# Fitting a minibinder to nuclear transport factor 2

How can a small protein grip a surface that mixes oily side chains with polar groups and exposed backbone? Nuclear transport factor 2 from Blepharisma stoltei poses this problem where its helices meet its strands: a binder must cover hydrophobic groups without leaving polar ones short of partners.

Target sequence: MADINTLGLQFAQFYYNGFQTNRESLRVLFNADSMLTFESDQFKGADAIIGKFHSLTAQSIVHHILTLDVQPSTTPGSMIILITGQLQMDQDAPLKFSQVFHLIPSGGSYICTNILFRLNLG

Starting binder, 89 residues: LLEEKIEKAREDFADVAEEVLKEEGVDEDDDFMLFMAPHYDDDDDDDDDSLYFTIAVVYGDSQVTVNVYYNEEGFEKLRREIRDIIRAN

Modelled complex:
Amino acid sequence: MADINTLGLQFAQFYYNGFQTNRESLRVLFNADSMLTFESDQFKGADAIIGKFHSLTAQSIVHHILTLDVQPSTTPGSMIILITGQLQMDQDAPLKFSQVFHLIPSGGSYICTNILFRLNLG
Amino acid sequence: LLEEKIEKAREDFADVAEEVLKEEGVDEDDDFMLFMAPHYDDDDDDDDDSLYFTIAVVYGDSQVTVNVYYNEEGFEKLRREIRDIIRAN
Repeated sequence: MADINTLGLQFAQFYYNGFQTNRESLRVLFNADSMLTFESDQFKGADAIIGKFHSLTAQSIVHHILTLDVQPSTTPGSMIILITGQLQMDQDAPLKFSQVFHLIPSGGSYICTNILFRLNLG
Repeated sequence: LLEEKIEKAREDFADVAEEVLKEEGVDEDDDFMLFMAPHYDDDDDDDDDSLYFTIAVVYGDSQVTVNVYYNEEGFEKLRREIRDIIRAN
């Protein structure tokens, strides 16, 4: 039986690799009900979420995970993933961020129903 | 009707993946995750040939993303990709 933290790390690595190399590939995570909060802006559905990812103008965004916490949520097989880390846009100074994901199982696969992203500027 | 077809297809692709995991001796909880998204043409008149899935397969430190139609060729393609990612690790 895989440790839930191992699954959370696998997901995070998939997510950030996709975000850094081919954001369109992340469309596979979302359905029509998936929600993104990005810095206080809200988006619903795969098209809107992926559209937000494409709107970011930096030519390079690199994520470094510093901490990862995973908990099962109330639906069997589901998980909440909390990440803190640093991201670097182009050659700018690194910024601290926090990010939350919620994954639910669906017919033998996973769907990401919720993502929250916030820069830790305070 | 379309929604029922999509859910059936999702289950069938998941069944294919489960079969390959069993054949390869991989525990379904052992560092394996799937993500699936359907694609269809909105102006399509329910032609079965227009339904395909993008499937991301994550195993260990490796990942592969494939597009597969809901037919026997698509099932065979998914089976090969899962076997390849397992045997490469």

All structures and binding outcomes here are computed from models of the complex, not measured. Each trial makes one edit to the working design, initially the starting binder, and only improvements are carried forward.

## 1. What does A to G at position 56 do?

Predicted binding is reduced. A56, in the binder's second strand, rests against target F14, whereas the glycine variant has no reliable placement. Losing the methyl group probably removes hydrophobic contact and loosens the strand.

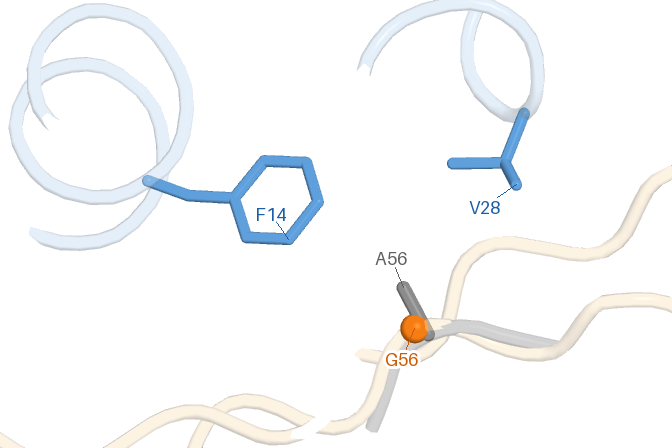
A to G at position 56 near target F14 and V28, with the old side chain gray, the new orange and target residues blue. In every panel, a dashed line is a polar contact in that particular model; the discussion ignores those that don't recur across predictions.

## 2. How does D to F at position 31 fare?

The variant is expected to be a much weaker binder. The binder's loop residue D31 makes a backbone hydrogen bond to target Q10; with phenylalanine, the model cannot settle on an arrangement. A bulky ring may disturb the loop shape that this bond needs.

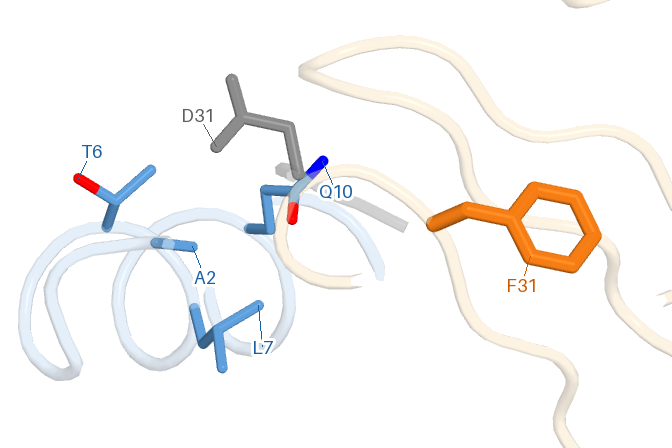
D to F at position 31, laid onto the earlier design's pose, with target A2, T6, L7 and Q10.

## 3. What follows from F to L at position 32?

Predicted binding is improved, and L32 enters the working design. In the binder's first strand, F32 only grazes target L7 and Q10, and leucine grazes just Q10. Elsewhere, hydrogen bonds appear from binder E7 to target S106 and from binder R10 to target S109. The smaller side chain may let the binder settle better, though its own contacts do not explain the gain.

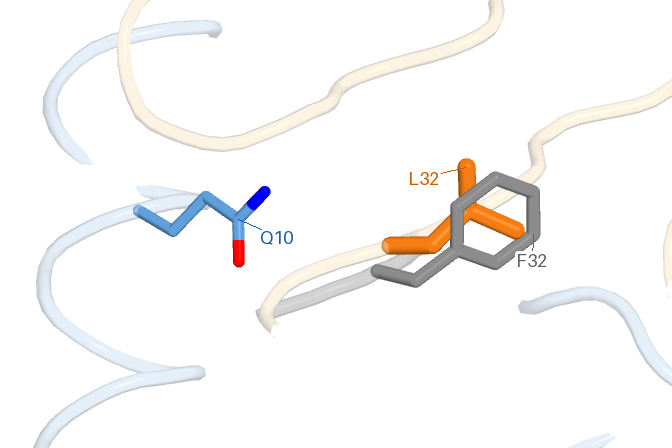
F to L at position 32, with target Q10.

## 4. What about L to F at position 34?

This variant is predicted to bind more weakly. Either side chain, on the first strand, lies against target S109, and the backbone hydrogen bond to target Y110 survives. However, the binder's first helix loses its E7 and R10 hydrogen bonds and the contact between A14 and target G108. The larger ring may nudge that helix away.

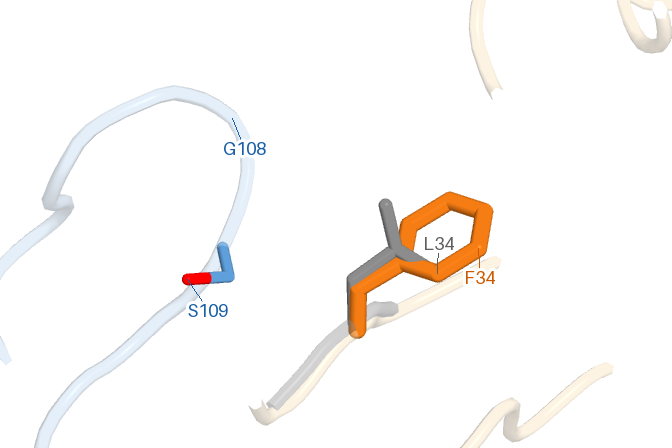
L to F at position 34, with target G108 and S109.

## 5. How does M to R at position 36 compare?

Predicted binding is sharply reduced. Binder M36, also on the first strand, sits against target S109, while the arginine variant finds no dependable pose. A charged group may be costly to fit where a neutral chain lay.

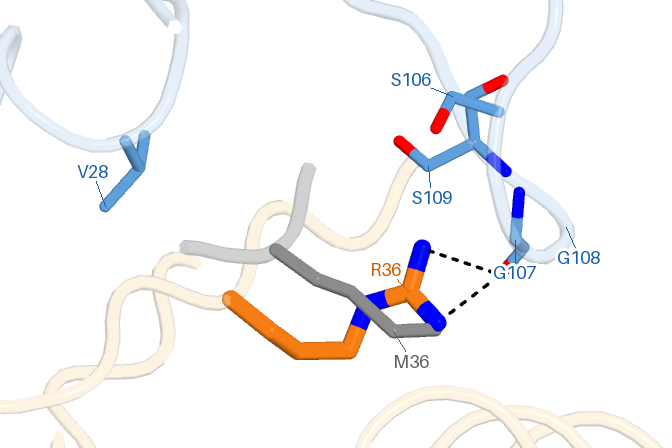
M to R at position 36, with target V28 and S106 through S109.

## 6. What happens with F to M at position 35?

The variant underperforms badly in silico. From the first strand, binder F35 reaches into a hydrophobic patch of target F11, F14, V28, L29 and Y110. Methionine keeps these contacts except F11. A flexible chain probably fills the space less well than a broad aromatic ring.

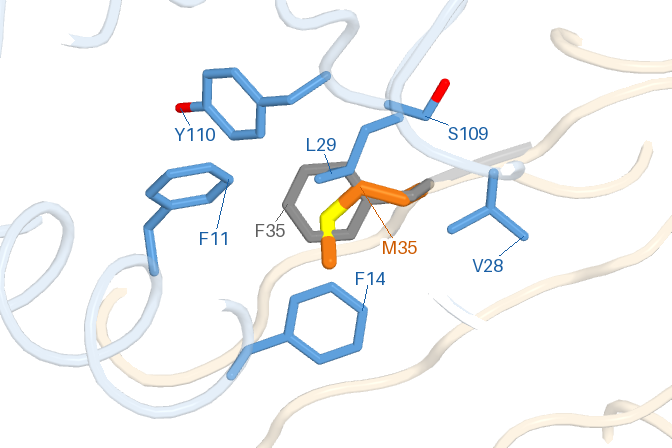
F to M at position 35, with target F11, F14, V28, L29, S109 and Y110.

## 7. What does E to K at position 11 do?

Predicted binding is essentially unchanged, so the edit is not kept. In the binder's first helix, either residue merely brushes target G107, suggesting that charge matters little here. The hydrogen bonds from binder E7 and R10 vanish without evident cost, which makes them a doubtful explanation for trial 3.

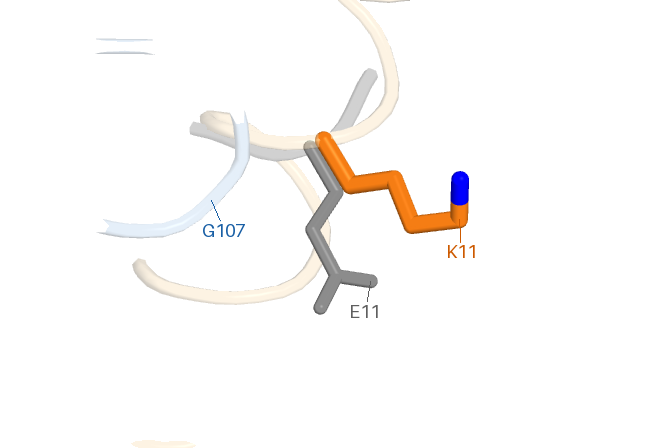
E to K at position 11, with target G107.

## 8. How does M to F at position 33 fare?

The variant is predicted to bind far more weakly. Binder M33, on the first strand, nestles among target L7, Q10, F11 and Y110; phenylalanine leaves the placement uncertain. Methionine can presumably bend to fit this space in a way that a rigid ring cannot.

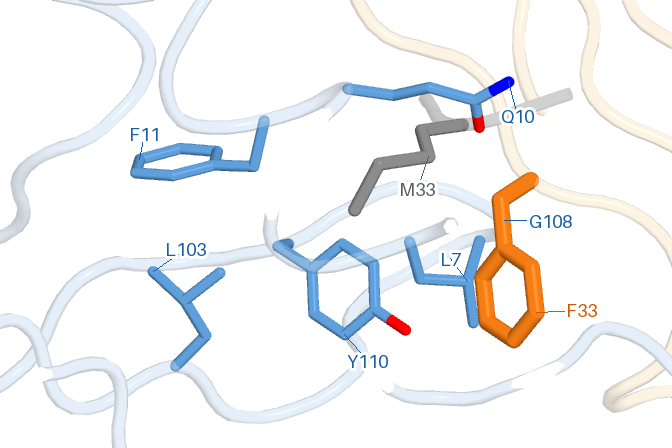
M to F at position 33, with target L7, Q10, F11, L103, G108 and Y110.

## 9. What follows from D to E at position 46?

The variant performs about the same in silico. Neither acid, in this binder loop, makes lasting contact with the target. The hydrogen bond from binder E7 disappears again.

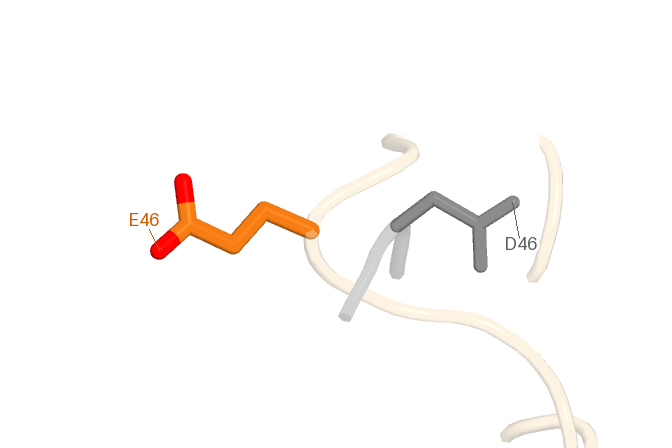
D to E at position 46, with no target residue close enough to draw.

## 10. What about E to S at position 7?

Predicted binding holds roughly steady. Binder E7, in the first helix, hydrogen-bonds to target S106, whereas the shorter serine has no persistent partner. This direct test suggests that the bond adds little, perhaps because water serves these groups equally well.

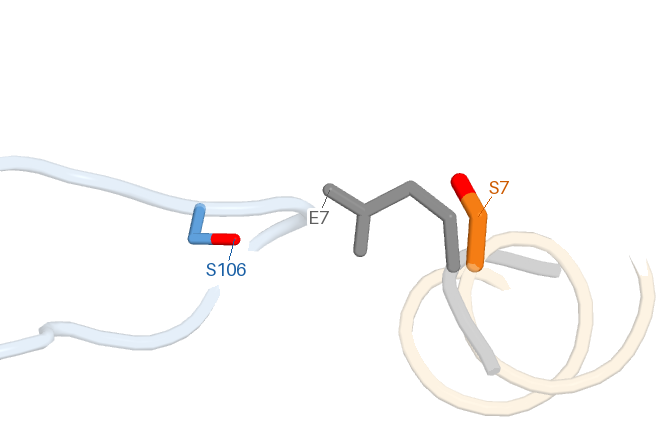
E to S at position 7, with target S106.

## 11. How does D to G at position 29 compare?

Predicted binding is about the same. This binder loop position only skims target A2 with or without a side chain, so the acid seems dispensable. Binder E7 once more loses its hydrogen bond.

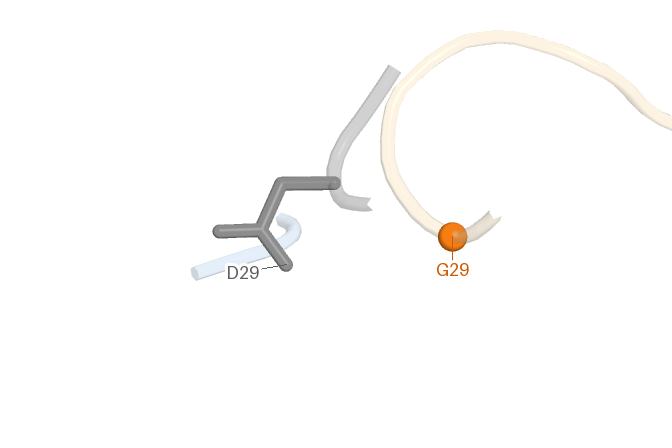
D to G at position 29, with the old binder laid onto the new pose and no target residue close enough to draw.

## 12. What happens with V to I at position 58?

The variant outperforms the working design in silico and replaces it. On the second strand, binder V58 touches target Q10 and F14 and makes a backbone hydrogen bond to Q10. Isoleucine keeps only the F14 contact in this model, and the E7 and R10 hydrogen bonds lapse, but binder F35 now reaches target L103. The extra carbon may seat the hydrophobic face more snugly while preserving the branching that strands favor.

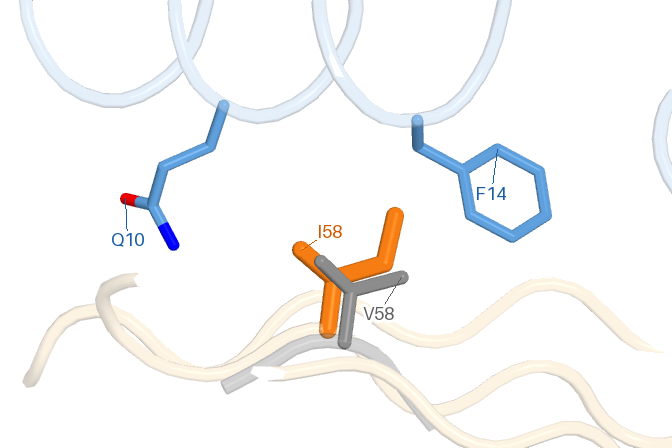
V to I at position 58, with target Q10 and F14.

## 13. With I58 present, what does F to M at position 35 do?

Predicted binding again falls steeply. Binder F35 now contacts target F11, V28, L29, L103, Y110 and I111, and the methionine variant cannot be placed with confidence. The ring appears to anchor the interface.

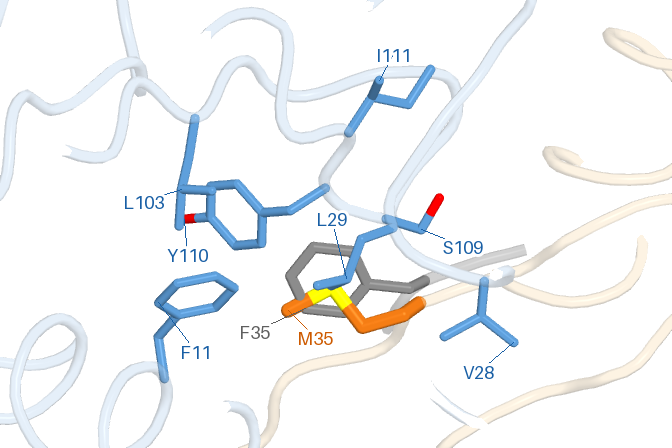
F to M at position 35, with target F11, V28, L29, L103, S109, Y110 and I111.

## 14. How does Q to S at position 63 fare?

The variant is expected to be a stronger binder and becomes the working design. On the binder's third strand, serine lies against target F14 as glutamine did, while binder G60 loses its backbone hydrogen bond to target Q10. The contacts offer no clear explanation, though a short side chain may crowd F14 less.

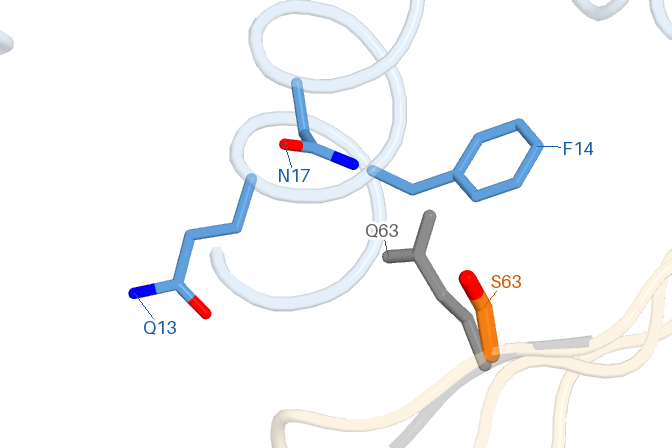
Q to S at position 63, with target Q13, F14 and N17.

## 15. With I58 and S63 present, what about M to R at position 36?

The variant is predicted to bind much more weakly. Arginine retains methionine's contact with target S109 and adds hydrogen bonds to it and to the backbone of target S106 and G107. Binder A14, however, leaves target G108. The new bonds probably fail to repay the cost of accommodating a long, charged side chain.

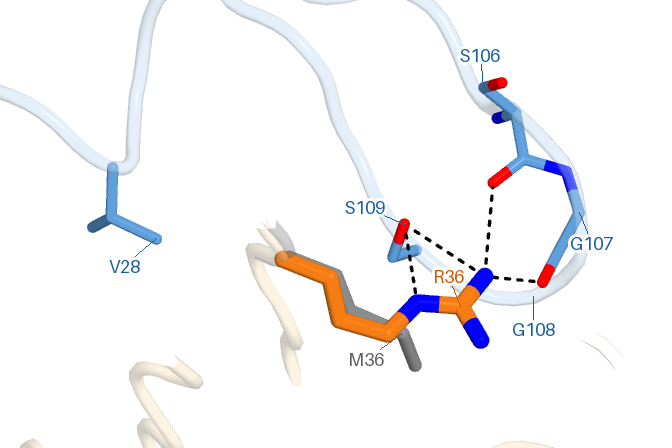
M to R at position 36, with target V28 and S106 through S109.

## 16. What follows from F to I at position 35?

Predicted binding is greatly reduced. Isoleucine touches target F11, F14, V28 and L29 but gives up L103, Y110 and I111. Binder L34 loses its S109 contact and its backbone bond to Y110, and binder A14 parts from G108. New contacts from binder D31 to target T6 and Q10, and a backbone bond from binder M36 to target S109, do not compensate. As with methionine, hydrophobicity without the ring's shape seems insufficient.

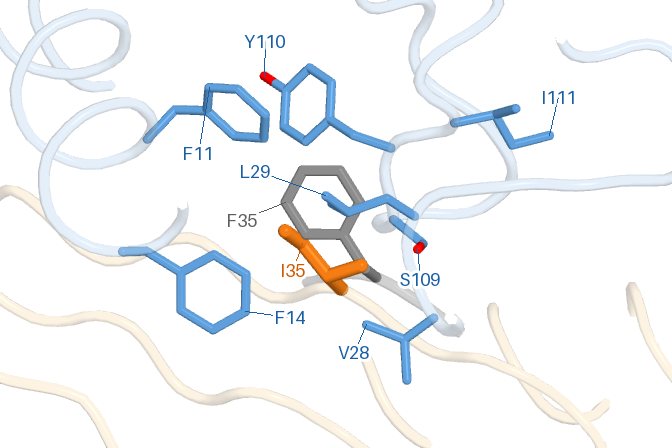
F to I at position 35, with target F11, F14, V28, L29, S109, Y110 and I111.

## 17. With I58 and S63 present, how does M to F at position 33 compare?

The variant underperforms in silico, though by less than in trial 8. Phenylalanine keeps methionine's contacts with target L7, F11 and Y110 and adds L103. Yet target Q10 loses its hydrogen bond from the binder's D31 backbone and its contact with binder I58, which the working design has regained. The ring apparently fits at its neighbors' expense.

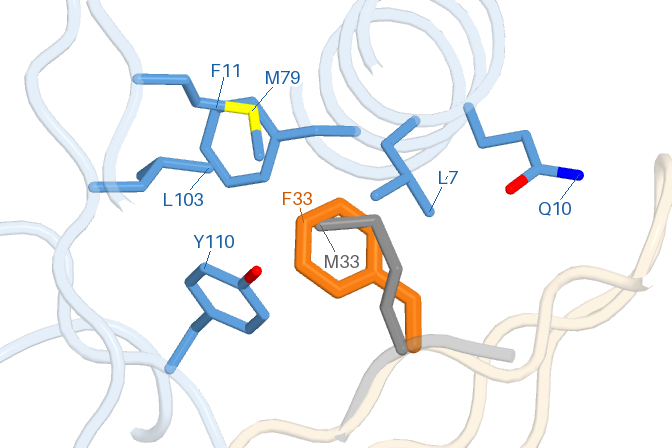
M to F at position 33, with target L7, Q10, F11, M79, L103 and Y110.

## The final design and what the target asks for

The best design carries F to L at position 32, V to I at position 58 and Q to S at position 63. Its predicted binding is greatly improved over the start, and its interface is modelled with confidence.

Final sequence: LLEEKIEKAREDFADVAEEVLKEEGVDEDDDLMLFMAPHYDDDDDDDDDSLYFTIAVIYGDSSVTVNVYYNEEGFEKLRREIRDIIRAN

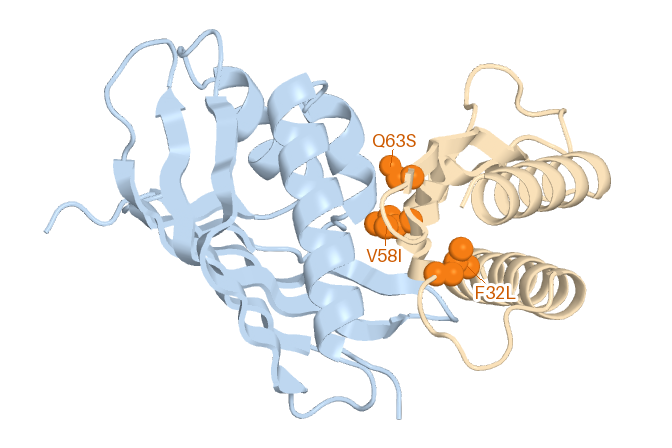
The final complex, with the target pale blue, the binder pale orange and side chains that differ from the start as orange spheres.

The predictions favor a binder whose first strand carries the interface: aromatic F35 in the hydrophobic patch, flexible M33 against target L7, F11 and Y110, L34 bonded backbone to backbone with Y110, and neutral M36 beside target S109. Around target F14, they favor the methyl group of A56, branched I58 and small S63. Near target Q10, they favor keeping D31 and using leucine at position 32.

They disfavor methionine or isoleucine at binder position 35, phenylalanine at 31, 33 or 34, arginine at 36 and glycine at 56. Positions 7, 11, 29 and 46 tolerate the edits tried. Across these models, a well-fitted hydrophobic face appears to matter more than extra hydrogen bonds at its rim.